# Changing a minibinder against a core-binding domain protein

The target is a core-binding (CB) domain-containing protein from Nitrosomonadaceae.

Target sequence: MATVRKPASGKWNTQIRRKRHPTISKFFIAQKDAYIWIRNIESDMDKGIFINPSGAENTTLAEALIRYRNEVTPSKKGISRELEQITMWIKHRLSKRSLSSLKSADFAKYRDVRLKEVAPGTAKLELALISHLFTIAKKEWAFLLIILHPISRVS

Starting binder sequence: SLAERLLNIITDIQMMAEELPDDLDDEFDDDADAYDSDDDSDSGDGDDDGLSAEDRELLREYRRDYREFQAWLRRQEQQ

Predicted structure:
């Protein structure tokens, strides 16, 4: 259930606790806005369409690669080859990491390991894909990473 | 912020990739395509660097995309 509290800061701290959902919270200046927010979020949860707003900070590399595969790869000329690369990346342990936890050192280590397994041009292609994914995520997906595949737009 | 971390990673990955050799020549737009005559040279030995024609095309696309991203970043900083 939801709770609404006014801490010493003077803002309304609103928390929604729901079975099988992480607790989410938000601050509001006006109390009525807190109640509107609670109603909308709980309605989305009841309909099964709720997307956690903090999910962008927890979006994994694999999830971003799947979106890239569905939205970006079809417009390219090298579709088959890029699909192979995406499949390889999704299987890699780095793809289980959130975008916010990944560091440049992780990819430098990836490069060093891959150079023992493949030619330099192949490693370059693998890194270039990831660089482009991150440019898309920053440029085009800033808020849309939170709204993954909004099914309600289809209905 | 996530936006700052993404930019830092993009920049660093791009530098890592630029340090690696590939078989792309200095192809400036289309003027290098005027005499694509090296197909009879050492292509018979296969792709020693692991790049197919499709791979080279993807690399060209990624390189172009990165240049466009840098231009986009400059426009954002002017606002």
């Amino acid at each position: 259930m939801a709770t609404v509290r006014k801490p010493a800061s003077g803002k309304w701290n609103t928390q929604i606790r729901r079975k099988r959902h992480p607790t989410i919270s938000k601050f509001f200046i006006a109390q009525k806005d807190a109640y509107i927010w609670i109603r909308n979020i709980e309605s989305d949860m009841d309909k099964g369409i709720f997307i956690n707003p903090s999910g962008a900070e927890n979006t994994t590399l694999a999830e971003a690669l799947i979106r890239y595969r569905n939205e970006v790869t079809p417009s390219k000329k090298g579709i088959s080859r890029e699909l192979e690369q995406i499949t390889m990346w999704i299987k890699h342990r780095l793809s289980k990491r959130s975008l916010s936890s990944l560091k440049s050192a992780d990819f430098a280590k990836y490069r060093d390991v891959r150079l023992k397994e493949v030619a330099p041009g192949t490693a370059k292609l693998e890194l270039a894909l990831i660089s482009h994914l991150f440019t898309i995520a920053k440029k085009e997906w800033a808020f849309l990473l939170i709204i993954l595949h909004p099914i309600s737009r289809v209905s | 912020s996530l936006a700052e971390r993404l930019l830092n990673i993009i920049t660093d990955i791009q530098m890592m990739a630029e340090e690696l050799p590939d078989d792309l020549d200095d192809e400036f737009d289309d003027d290098a395509d005027a005499y694509d005559s090296d197909d009879d040279s050492d292509s018979g030995d296969g792709d020693d660097d692991g790049l197919s024609a499709e791979d080279r095309e993807l690399l060209r696309e990624y390189r172009r995309d990165y240049r466009e991203f840098q231009a986009w970043l400059r426009r954002q900083e002017q606002q």

Every structure here is predicted, and every verdict on binding is computed from those structures rather than measured.

1. What happens when the starting binder takes Ile9Met + Leu58Glu + Arg63Leu? Result: the mutant comes out behind in the prediction and is set aside. Met9 keeps the isoleucine's neighbours, and Leu63 removes a positive charge near target Lys124. However, Leu58 lay against target Gly78, Arg81 and Glu82, and its replacement puts a negative charge beside Glu82. That repulsion is a plausible cost, though the changes are not tested separately.

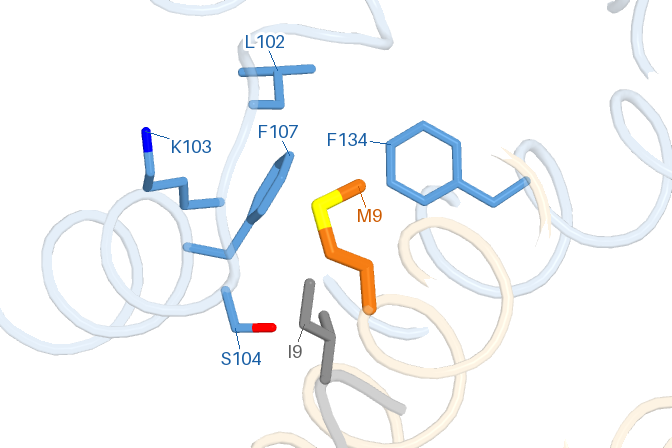
Ile9Met near target Leu102, Phe107 and Phe134, with the old side chain gray, the new one orange and target residues blue. In every panel, a dashed line is a polar contact in that particular model; the text goes by what most predictions agree on, which may be fewer bonds.

2. How does Ile9Trp + Glu19Asp + Trp72Gln fare? Result: the prediction puts it behind the starting design. Bulky Trp9 reaches target Leu99 but gives up Lys103 and Phe107. The shorter Asp19 loses the salt bridge to target Arg111, and Gln72 only grazes target Lys139, where the tryptophan rested.

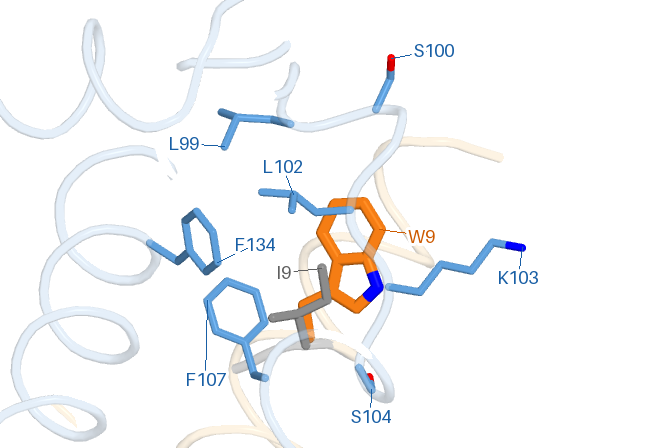
Ile9Trp with target Leu99, Leu102, Phe107 and Phe134.

3. What does Ile13Arg + Glu18Ser + Leu58Val do? Result: it comes out far behind, and the prediction cannot place it reliably on the target. Binder Ile13 sat against target Phe107, Leu127 and Ser131, a largely nonpolar patch that probably suits a charged arginine poorly. Glu18 had little contact to lose, while shortening Leu58 may add to the damage.

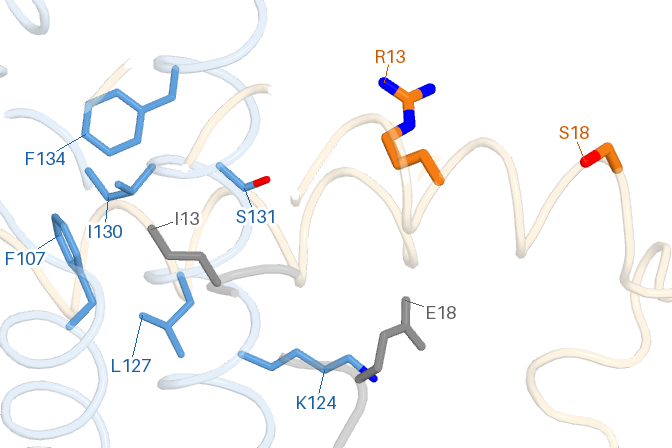
Ile13Arg + Glu18Ser laid onto the earlier design's pose, near target Phe107, Lys124, Leu127 and Ser131.

4. Where does Asp55Ser + Trp72Glu land? Result: behind in the prediction, so neither change is kept. Ser55 lacks the aspartate's salt bridge to target Arg81, and Glu72 loses the tryptophan's contact with target Lys139 despite its complementary charge. The binder also shifts, and its Gln14 no longer hydrogen-bonds to target Ser131.

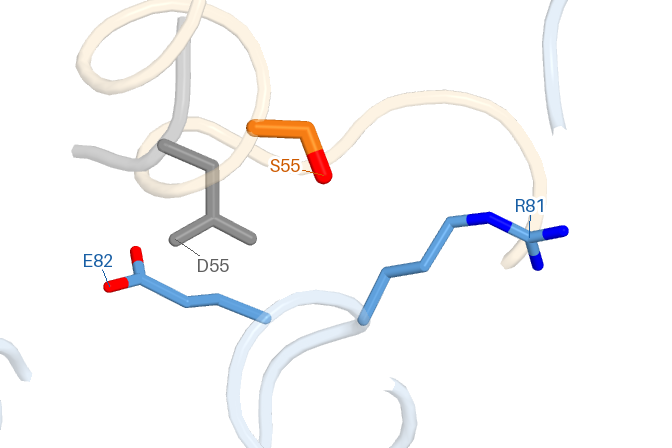
Asp55Ser near target Arg81 and Glu82, with the old binder laid onto the new pose.

5. What follows from Leu2Ser + Asp12His? Result: the mutant comes out about level in the prediction and is not carried forward. Ser2 lets go of target Ser100, while His12 hydrogen-bonds to target Ser104 as the aspartate did. This suggests that the leucine's contact is dispensable and that position 12 can work without a negative charge.

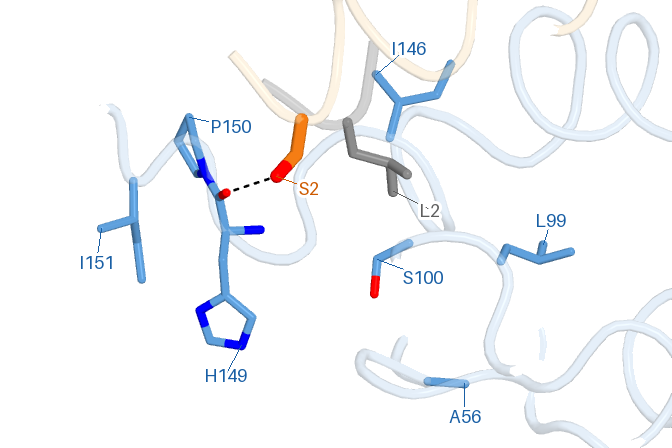
Leu2Ser with target Ala56, Leu99 and Ser100.

6. How does the binder respond to Ile10Thr + Leu58Ile + Phe69Val? Result: the prediction is roughly a tie, and the start remains the best design so far. Thr10 holds target Phe134 but loses Thr135. Ile58 stays against target Gly78 and Arg81, trading Glu82 for Leu125, and Val69 keeps target Thr135, trading Lys138 for Lys139. Each replacement retains some nonpolar surface, which may explain the tolerance.

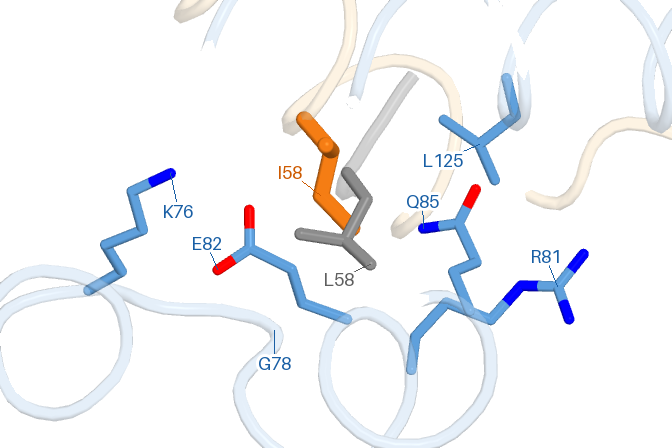
Leu58Ile among target Gly78, Arg81, Glu82 and Leu125.

7. What about Glu54Trp + Leu58Ser + Leu59Val? Result: this mutant falls far behind in the prediction, with no dependable bound arrangement. The original residues, all in the binder's second helix, together covered target Gly78, Arg81, Glu82, Lys124 and Leu125. Shrinking both leucines probably strips away useful packing, and the large tryptophan may be hard to accommodate.

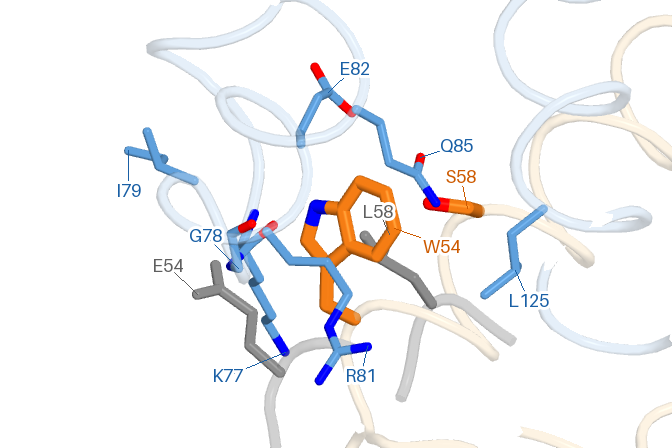
Glu54Trp + Leu58Ser with target Gly78, Arg81, Glu82 and Leu125.

8. How does Arg5Phe + Ala17Pro + Pro21Arg compare? Result: it comes out far behind in the prediction. The old residues hydrogen-bonded to target Ser100 and Lys124 and leaned on target Pro120, whereas none of the new ones finds a lasting partner. Proline lacks the backbone hydrogen that a helix relies on, so Pro17 may distort the first helix, where binder Ile13 also loses target Phe107.

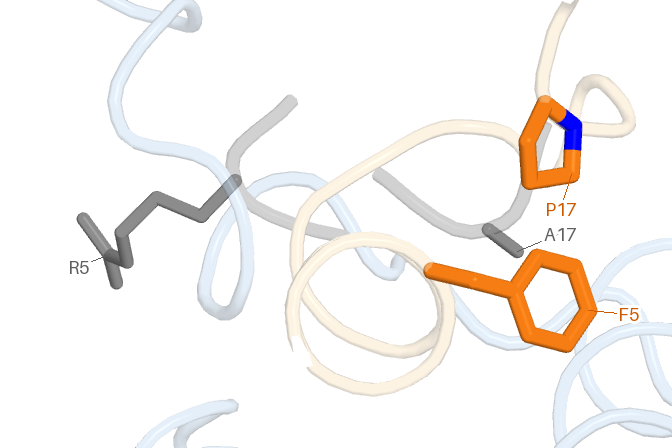
Arg5Phe + Ala17Pro, with the old binder laid onto the new pose and no target residue within drawing range.

9. What is the effect of Ala3Ser + Asp22Ser + Asp55Ser? Result: the mutant comes out ahead in the prediction and becomes the best design so far, carrying all three changes forward. Ser3 hydrogen-bonds to target Lys138, which alanine only brushed. Ser22 and Ser55 replace salt bridges with hydrogen bonds to target Lys124 and Arg81, respectively. Elsewhere, binder Glu54 gains a bond to the backbone of target Ser80, and binder Arg63 no longer sits near the like charge of Lys124. No single serine can take the credit, and Asp55Ser was also part of mutant 4, which fell behind.

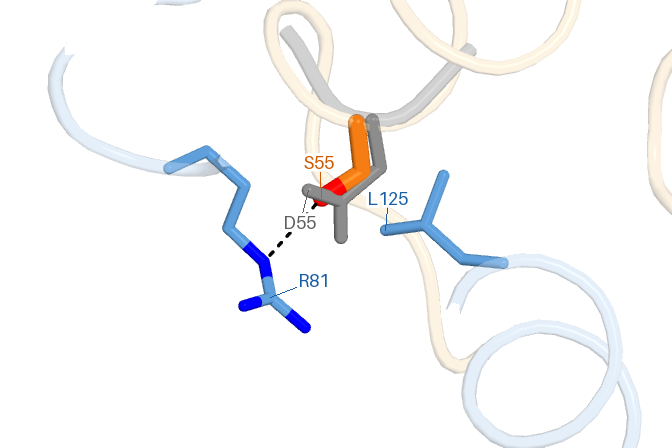
Asp55Ser beside target Arg81 and Leu125.

10. On this new background, what does Asn8Tyr + Ile13Tyr + Leu58Thr bring? Result: the prediction leaves it far behind and finds no convincing placement. Binder Asn8 was peripheral, but Ile13 fitted among target Phe107, Leu127, Ser131 and Phe134, where tyrosine may be too large. Threonine at 58 also offers less nonpolar surface than leucine.

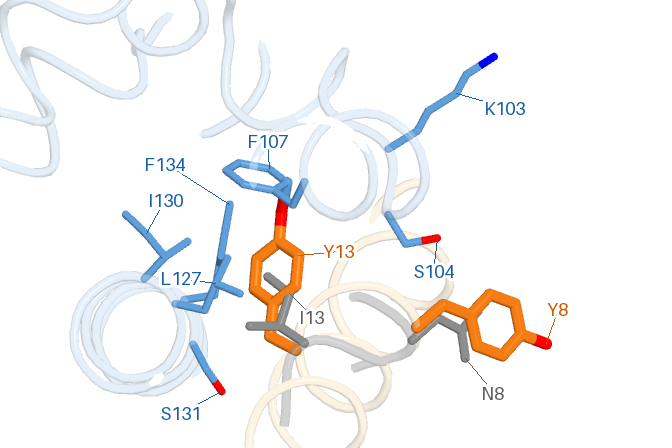
Ile13Tyr + Asn8Tyr with target Ser104, Phe107, Leu127 and Phe134.

11. How does Arg5Ala + Glu54Gln + Trp72Glu turn out? Result: it trails the best design so far in the prediction. Arg5 had little contact left to lose, and Gln54 still bonds to the target backbone, at Gly78 and Arg81 instead of Ser80 and Arg81. Glu72 gives up target Lys139, the binder shifts, and its Ser3 parts from target Lys138. Mutant 4 also contained Trp72Glu and shifted, which casts suspicion on that change without isolating it.

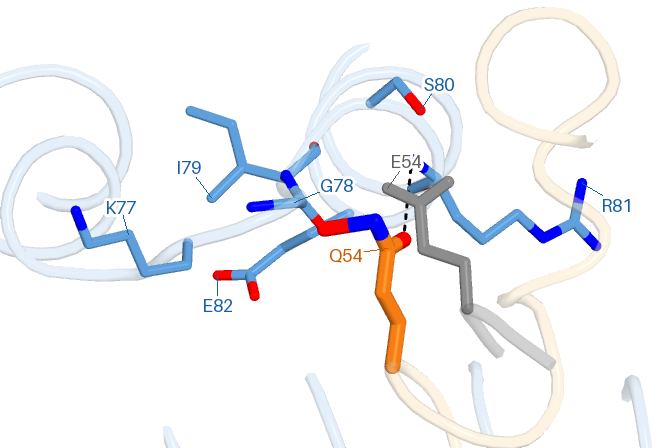
Glu54Gln beside target Gly78, Ile79, Ser80 and Arg81.

12. What comes of Leu7Trp + Glu61Tyr + Asp65Asn? Result: this combination comes out behind in the prediction. Trp7 makes only slight contact with target Lys138, against which the leucine nestled. Tyr61 touches target Lys76 and His132 but loses the bond to the Lys77 backbone, and Asn65 stays beside His132 without its hydrogen bond. Binder Ser3 also loses its bonding to Lys138, so missing polar contacts may be the cause.

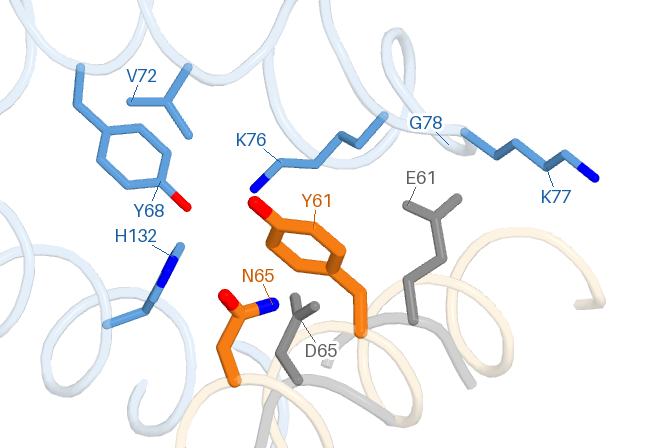
Glu61Tyr + Asp65Asn with target Lys76, Lys77 and His132.

13. Where does Glu19Tyr + Tyr66Gln + Phe69Tyr stand? Result: far behind in the prediction, without a trustworthy position on the target. Tyr19 cannot form the glutamate's salt bridge to target Arg111, and Tyr69 adds a hydroxyl to a ring that lay against target Thr135 and Lys138. Binder Tyr66 only skimmed target Ser131. These contacts do not readily explain so large a drop.

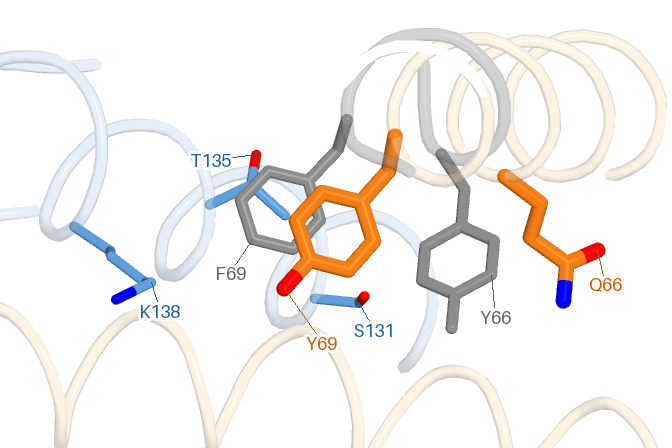
Phe69Tyr + Tyr66Gln laid onto the earlier design's pose, near target Ser131, Thr135 and Lys138.

14. What happens with Arg5Ala + Gly50Glu + Glu61Pro? Result: the mutant comes out far behind, and its predicted placement is unreliable. Binder Arg5 and Gly50 were marginal to the interface, but Glu61 engaged target Lys76 and the backbone of Lys77. Proline removes that side chain and may kink the second helix, while losing glycine could restrict the loop.

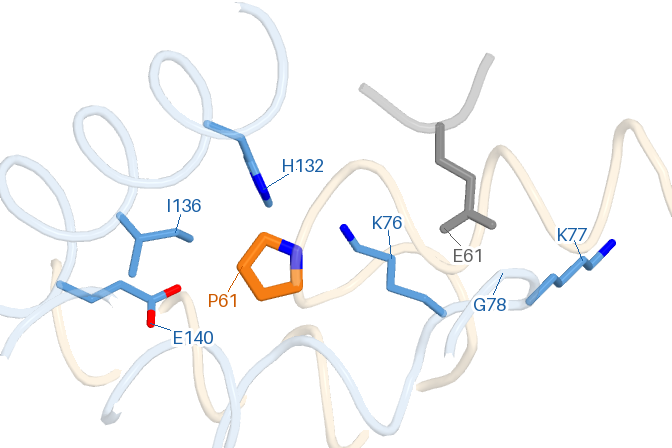
Glu61Pro laid onto the earlier design's pose, near target Lys76, Lys77 and His132.

15. How does Ile9Phe + Glu57Asp do? Result: it finishes about level in the prediction and is not adopted. In the best design so far, Ile9 contacts only target Phe134, while Phe9 also reaches Leu102, Lys103, Ser104 and Phe107. Asp57 keeps target Lys77. Lost contacts at binder Leu2 and Ser3 may offset the broader packing.

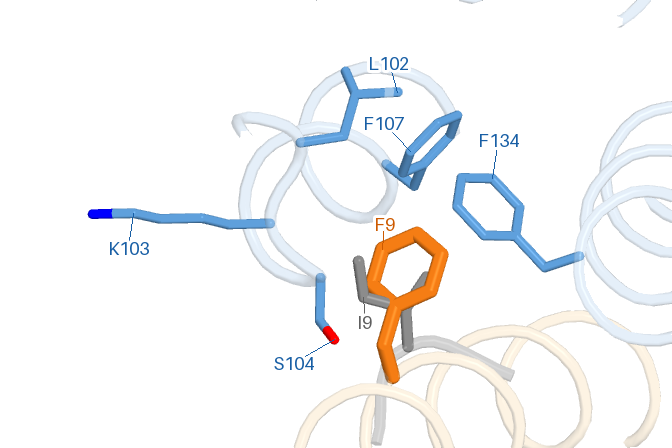
Ile9Phe among target Leu102, Lys103, Ser104, Phe107 and Phe134.

16. What does Ile13Asp + Leu58Gln + Tyr62Leu yield? Result: the prediction puts it far behind, with no credible complex. Aspartate brings charge to the patch around target Phe107, and glutamine makes position 58 polar. Binder Tyr62 both lay against target Leu125, Ala128 and Leu129 and hydrogen-bonded to target Glu82 and Gln85, a double role that leucine cannot fill. Any of these losses could matter.

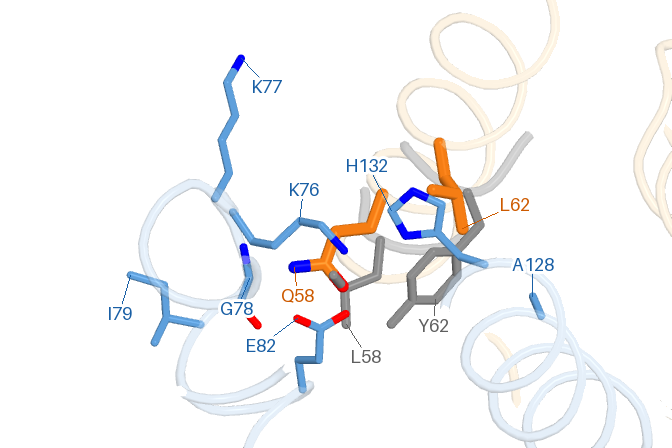
Tyr62Leu + Leu58Gln laid onto the earlier design's pose, near target Lys76, Glu82, Ala128 and His132.

17. How does Leu2Pro + Ile9Phe fare? Result: it comes out ahead in the prediction, and both changes are kept. Phe9 extends from target Phe134 to Lys103, Ser104 and Phe107, an aromatic ring among aromatic neighbours. Binder Ile13 trades target Phe134 for Ile130. Pro2 drops the leucine's contacts with target Ala56 and Ser100, but sits at the start of a helix, where proline is generally well tolerated. Since Ile9Phe only tied when paired with Glu57Asp, the gain belongs to the combination, and the contacts do not clearly explain the difference.

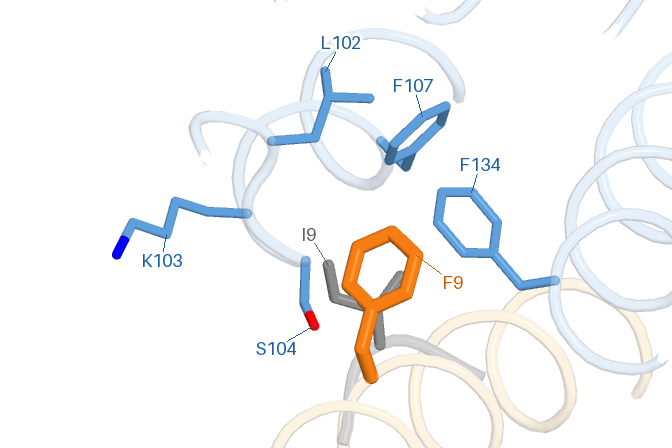
Ile9Phe with target Lys103, Ser104, Phe107 and Phe134.

The best design overall is mutant 17, which comes out ahead of the start in the prediction and carries Leu2Pro + Ala3Ser + Ile9Phe + Asp22Ser + Asp55Ser.

Final binder sequence: SPSERLLNFITDIQMMAEELPSDLDDEFDDDADAYDSDDDSDSGDGDDDGLSAESRELLREYRRDYREFQAWLRRQEQQ

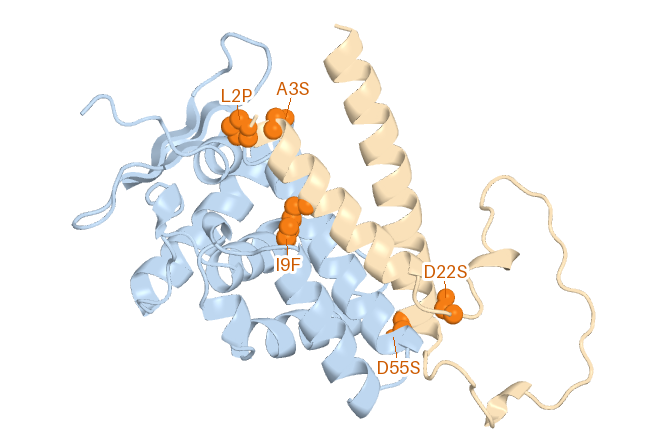
The whole final complex, with the target pale blue, the binder pale orange and side chains that differ from the start as orange spheres.

What does this target want from a binder? Along the first helix, the predictions favor a nonpolar face of Leu6, Phe9, Ile10, Ile13 and Met16 over the region around target Phe107 and Phe134. Hydrogen-bonding side chains at binder positions 3, 12 and 14 border it, meeting target Lys138, Ser104 and Ser131. In the loop, binder Leu20, Ser22 and Asp25 gather around target Lys124.

Along the second helix, the predictions favor leucine or isoleucine at 58, with Leu59 and Tyr62 covering target Leu125. Polar binder residues 54, 55, 61 and 65 bond to target Ser80, Arg81, Lys77 and His132, and nonpolar side chains at 69 and 72 rest against target Lys139. Because the changes always come in groups, the warnings are inferences: the predictions disfavor charged or bulky residues at 13, polar ones at 58, replacing Trp72 with a polar residue, and proline in a helix beyond its first turn.